Designing a minibinder against Tessaracoccus isopentenyl-diphosphate Delta-isomerase

The target was isopentenyl-diphosphate Delta-isomerase from Tessaracoccus.

Target sequence: MTAPHDLSSPTDDAAVGLNVILVDDDNNVLGTAPKLSVHTDATPLHRAFSCHVRNSDGLWLMSRRAITKLTWPGVWTNAFCGHPDLGEDPTDAIVRHGRAELGIDVDASALRLALPEFRYRAVDDSGVVENEICPVWLLDADLAPSPRADEVAAFDWVGTEALDRIVDDAPFLISPWAVLQWRQLRTLGLTR

Starting binder sequence: MTEAEKRKMWLKELAKLTADFHYYREKWKQAVKNGAPKEEILYHADGIGVAAQGIMQVIKKLA

This is the structural model for those sequences.
């Protein structure tokens, strides 16, 4: 938890449009903090989203985080994640991040909220913490990513059976949140 | 190649890539712990991701 004063400012050029929403355990807003400085070894709970994309061939988009990312550099994960701005509709945040990170045009009306209460805390091998209330969304779409190199180093389309094998037998291959999310989506019958 | 020979080839490749993955992950952890230069840390992080991609490709062949 950061100090009680508000760390965000409308005059902070480094944080323009790039704040995260700090929350308590009940998802009540406590304030905002700059996205560029919020991730430490003591990251406060904040809002995020996670999006899984499946194409008409039944293949799931996987992305590799750029090696320059502060958290989980170079790690394979679900299609994309992001952070809403205060007052931003969740689907608008997903559309904005999809365009910015993967160069994709997400149809907001096609997004489905699958895990509305998903949250997690994880520590990468460098000791940096992620700590998020992170609703999980599904998108069925045929799209061709054009990733921004400082966000996404690579992408691939992976079948449900291969992801089942990864999550069950080799979960260390992908981000811990993607493992947890995939397991929950599968339990709900949403990976078929 | 026969199907059995193809499967043996992919399992051998899987074993090699898995060893590479764990090697780079261990090197990355040590480099971070020891405060190594940024370019060394990023080199190992890249190795992790490349190995993971290779493993995922082999898993697709074995599915």

All structures and effects on binding were computed rather than measured, with each outcome reflecting how a structure prediction rated the interface.

1. The first mutant combined F21Y, M56V and A63Y. In the starting binder, which served as the baseline, F21 on helix 1 rested against target F172 and L173, M56 on helix 2 lay on target W76, and the terminal A63 grazed target R165. Predicted binding was reduced, and the mutant could not be placed reliably on the target. A hydroxyl added to a hydrophobic contact or a shortened reach toward W76 could have been responsible, but the effects were not separated.

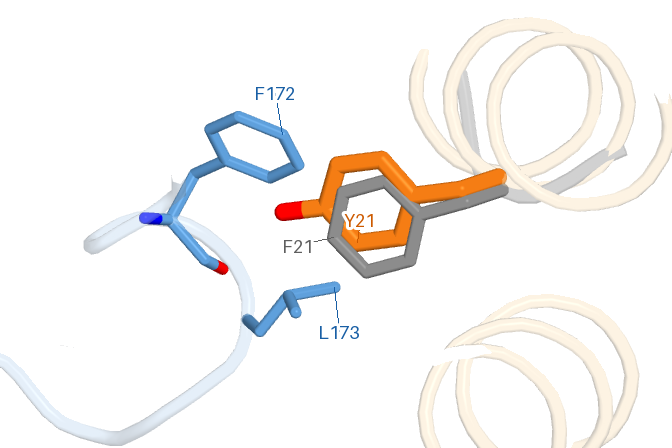
F21Y laid onto the baseline pose, with the old side chain in gray, the new one in orange, and target F172 and L173 in blue. In every panel, a dashed line is a polar contact in that particular model; the text goes by what most predictions agree on, which may be fewer bonds.

2. H22L replaced a helix 1 histidine that leaned on target F172. The mutant scored below the baseline. No dependable binding pose emerged, which suggested that hydrophobicity alone was insufficient here and that the flat ring or polar nitrogens of histidine mattered.

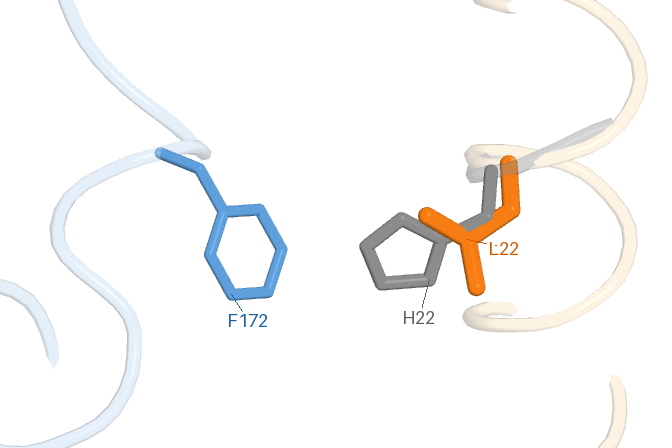
H22L beside target F172.

3. V50Y put a large aromatic residue on helix 2, where valine had only brushed target R64. Predicted binding was essentially unchanged, and the baseline was kept. The tyrosine found no lasting partner, although binder A45 gained contact with target I67. Position 50 appeared to contribute little to the interface.

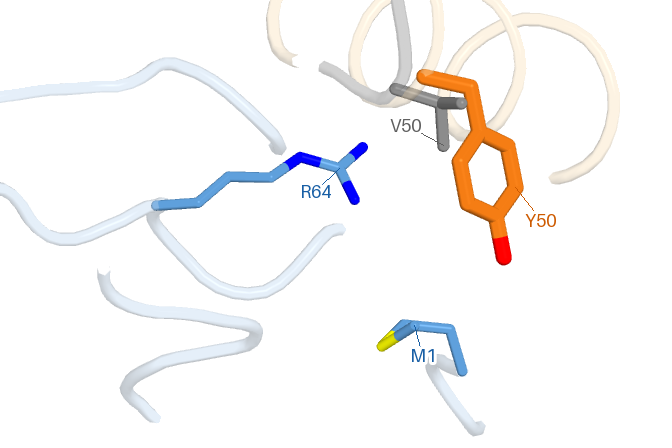
V50Y with target M1 and R64.

4. F21S, M56R and I59L altered the binder residues that met target F172 and L173, W76, and A162 and R165, respectively. The combination was predicted to be damaging and left the binder's placement uncertain. Serine removed an aromatic surface and arginine brought charge to a hydrophobic contact. Either seemed more disruptive than the change to leucine, though no single mutation could be blamed.

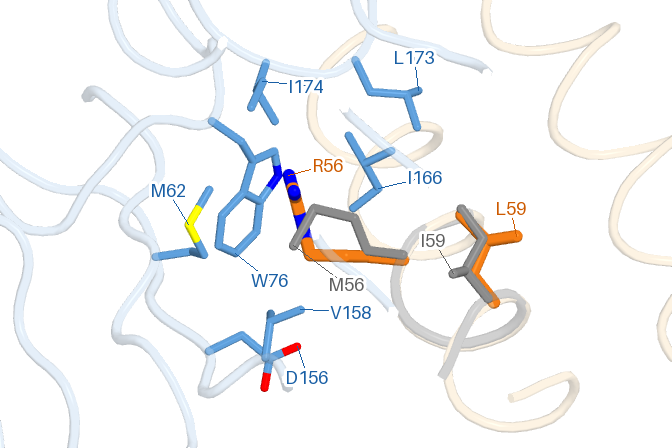
M56R and I59L laid onto the baseline pose, with target residues including W76, V158, I166 and L173.

5. A52M lengthened a helix 2 alanine that lightly touched target W76 and L173. Predicted affinity decreased, and no convincing complex formed. The alanine's light contact may have reflected a tight space with little room for a longer side chain.

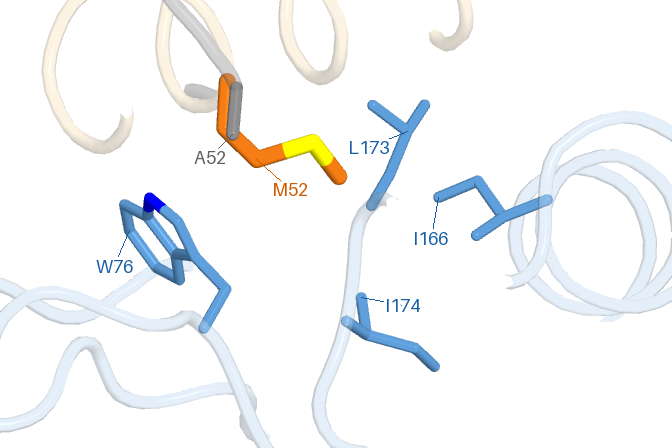
A52M among target W76, I166, L173 and I174.

6. F21I exchanged the binder ring lying against target F172 and L173 for a branched aliphatic group. This mutant underperformed in silico, and its contacts could not be assigned with confidence. As a lone mutation, it showed that position 21 itself mattered, probably because isoleucine lacked the reach and broad face of phenylalanine.

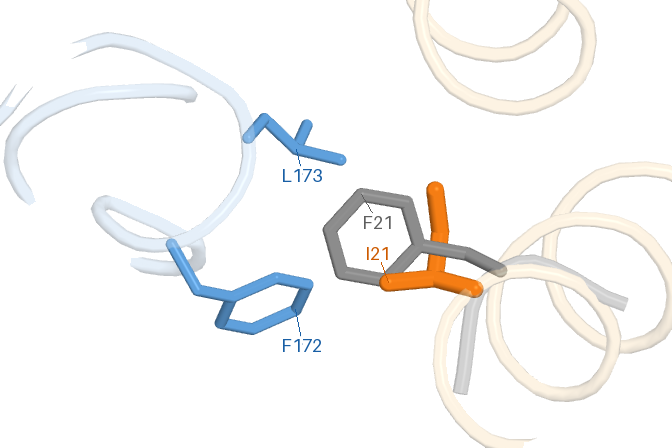
F21I superimposed on the baseline pose near target F172 and L173.

7. R25N changed the helix 1 arginine that formed a salt bridge with target D125. Predicted binding was reduced, with no well-defined pose. Short, neutral asparagine could not reproduce the charge pair, whose loss was the likely cause.

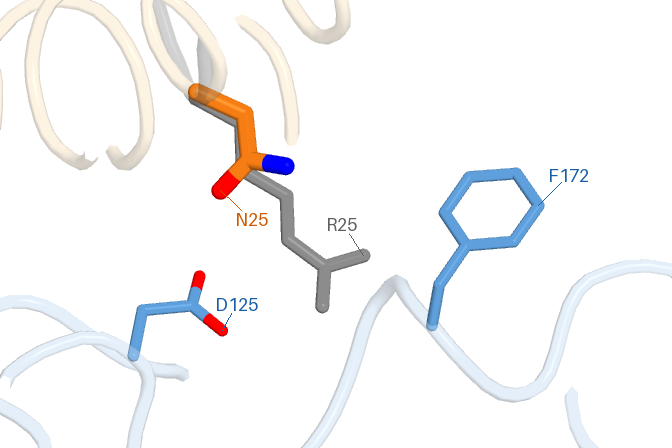
R25N laid onto the baseline pose with target D125 and F172.

8. A52L placed leucine at the binder alanine next to target W76 and L173. It scored below the baseline and gave no trustworthy docking arrangement. Both flexible methionine and branched leucine had now fared poorly, strengthening the inference that size was limiting at position 52.

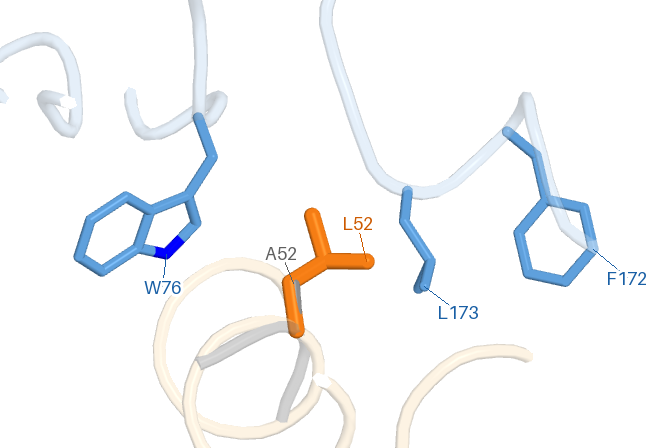
A52L superimposed on the baseline pose beside target W76, F172 and L173.

9. G49I added a side chain to a helix 2 glycine that had a backbone hydrogen bond with target W76. Predicted affinity decreased, and the binding mode became uncertain. Glycine is usually unfavorable within a helix, but it allows a very close approach to another surface, which isoleucine probably obstructed.

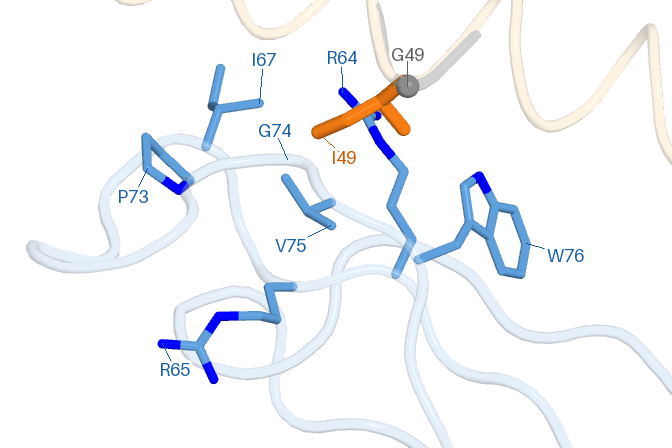
G49I laid onto the baseline pose, with target residues including R64, G74, V75 and W76.

10. A63Y alone enlarged the binder's last residue, which had skimmed target R165. The mutation was predicted to be tolerated but offered no clear gain, so the starting design remained the baseline. Tyrosine settled against target E161 and R165, and binder A45 reached target I67, while binder I59 lost contact with R165. These changes may have offset each other. The result also pointed to F21Y, M56V or both as the likely problem in mutant 1.

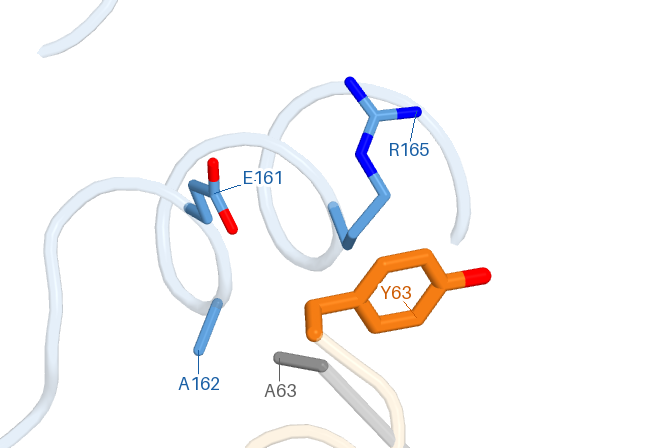
A63Y with target E161, A162 and R165.

11. W28R replaced a helix 1 tryptophan that lay across target P73, D125 and S126. Predicted affinity increased greatly, and this mutant became the baseline. Arginine kept the P73 contact, and binder M56 gained one with target L173. A flexible, positive side chain plausibly suited the acidic loop carrying target D124 and D125. However, no new salt bridge appeared at this stage, so the contacts did not fully explain the gain.

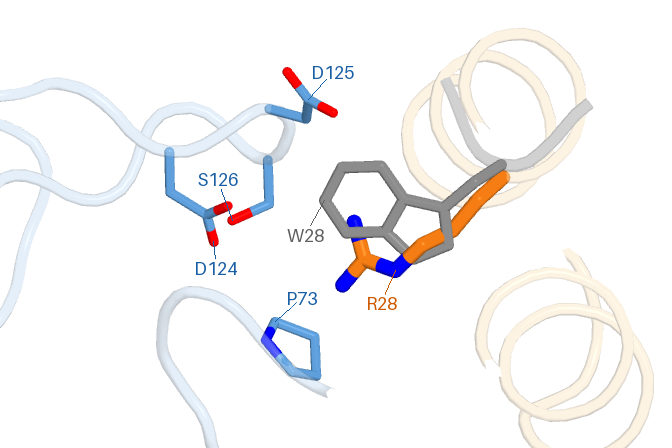
W28R beside target P73, D124, D125 and S126.

12. Q53E, M56Y and K60E were added to the W28R baseline. Binder Q53 had touched target W76, M56 had met W76 and L173, and K60 had formed a salt bridge with target D156 and a hydrogen bond to the W157 backbone. The mutant scored far below the baseline. Binder E53 still touched W76 but sat near the similarly charged D156, Y56 shifted to target V158 and I166, and E60 only grazed target A162 and R165. Binder A45 gained contact with target I67. Losing the salt bridge while adding negative charge near D156 was a plausible cause, as was the departure of residue 56 from W76.

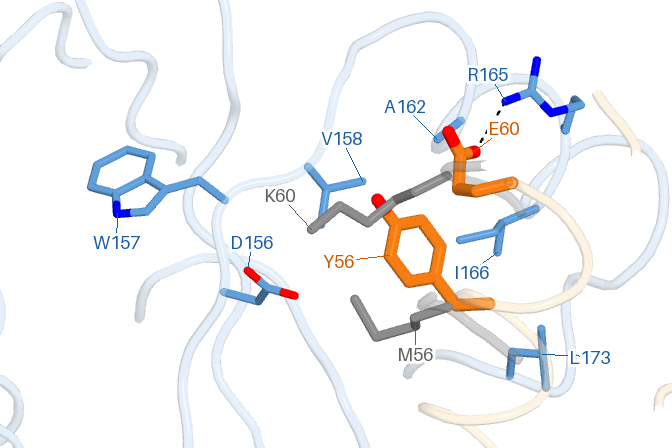
M56Y and K60E with target residues including D156, W157, V158 and I166.

13. L42S, A52M and A63N came next. In the baseline, binder L42 rested on target I67, A52 lightly met target W76 and L173, and A63 lay against target E161 and A162. Predicted binding was sharply reduced, and no reliable pose remained. A52M had already been unfavorable alone, so crowding probably contributed, perhaps compounded by the loss of leucine's hydrophobic contact.

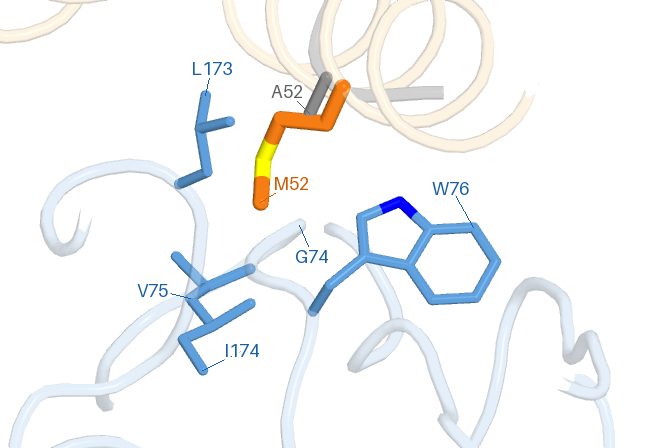
A52M with target G74, V75, W76, L173 and I174.

14. K16E, E39S and I59F were introduced together. Binder K16 and E39 had no persistent target partners, whereas I59 contacted A162, R165 and I166 on a target helix. The mutant outperformed the baseline in silico by a wide margin, and all three mutations were carried forward. F59 lay against target R165, I166 and A170, while binder M56 gained packing with target V158 and K60 with D156. Residues 16 and 39 still made no stable contact. Better coverage of the target helix by the larger ring was a reasonable explanation, but I59F was never tested alone.

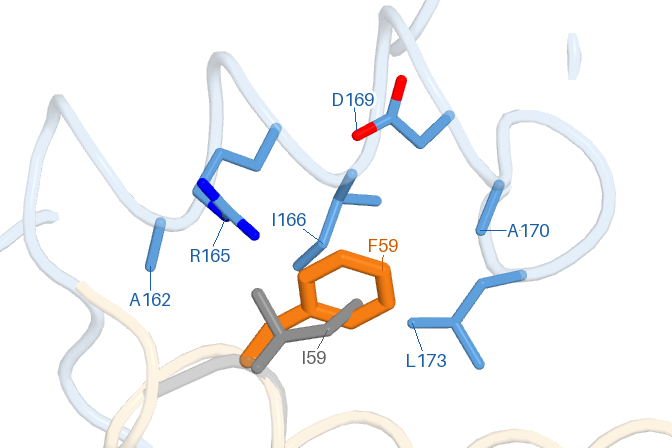
I59F with target residues including R165, I166 and A170.

15. Q53E alone was made on this new baseline, at the helix 2 glutamine that lay against target W76. Predicted binding was improved, and the mutation was kept. Glutamate preserved the W76 contact and formed a salt bridge with target R64, while binder A63 lost contact with target E161. The new charge pair apparently outweighed repulsion from nearby target D156. In hindsight, the loss in mutant 12 more likely arose from M56Y, K60E or their combination with E53.

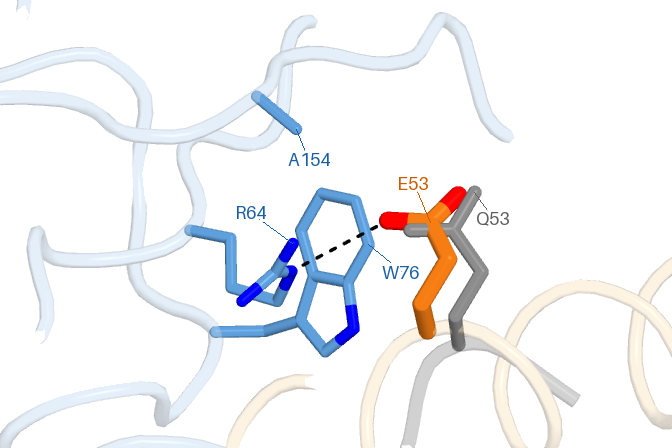
Q53E with target R64, W76 and A154.

Mutant 15 was the best design overall. It carried K16E, W28R, E39S, Q53E and I59F, and its confidently modelled interface scored far above that of the starting binder.

Final binder sequence: MTEAEKRKMWLKELAELTADFHYYREKRKQAVKNGAPKSEILYHADGIGVAAEGIMQVFKKLA

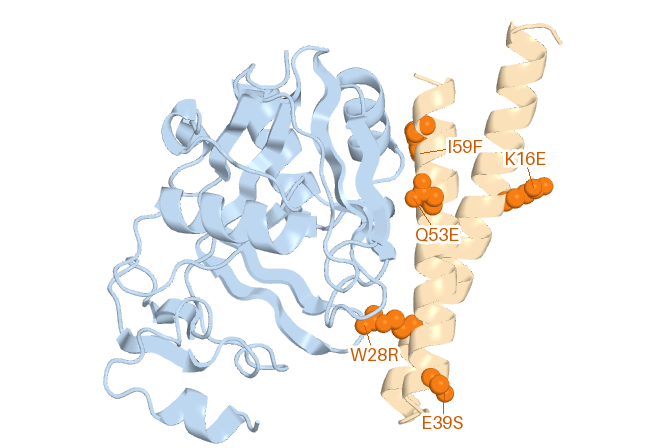
The whole final complex, with the target in pale blue, the binder in pale orange, and side chains that differ from the start as orange spheres.

The predictions favored a hydrophobic center flanked by complementary charges. On binder helix 1, this meant the rings of F21 and H22 against target F172, and arginines at 25 and 28 facing the acidic loop. In the final model, R25 paired with target D125, while R28 paired with D124 and hydrogen-bonded to the L70 backbone. On helix 2, the favored design kept the small G49 and A52 close to the target, placed flexible M56 against target W76, V158 and I166, and paired acidic E53 with target R64 and basic K60 with target D156. Hydrophobic L42 and F59 covered target I67 and I166, respectively. Support for the choices at 42, 56, 59 and 60 came only from contacts and combined mutations.

The predictions argued against bulk at binder positions 49 and 52, aliphatic replacements for the rings at 21 and 22, and loss of the arginine at 25. More tentatively, they disfavored replacing M56 or reversing the charge at 60. Tyrosine at 50 or 63 brought no predicted benefit.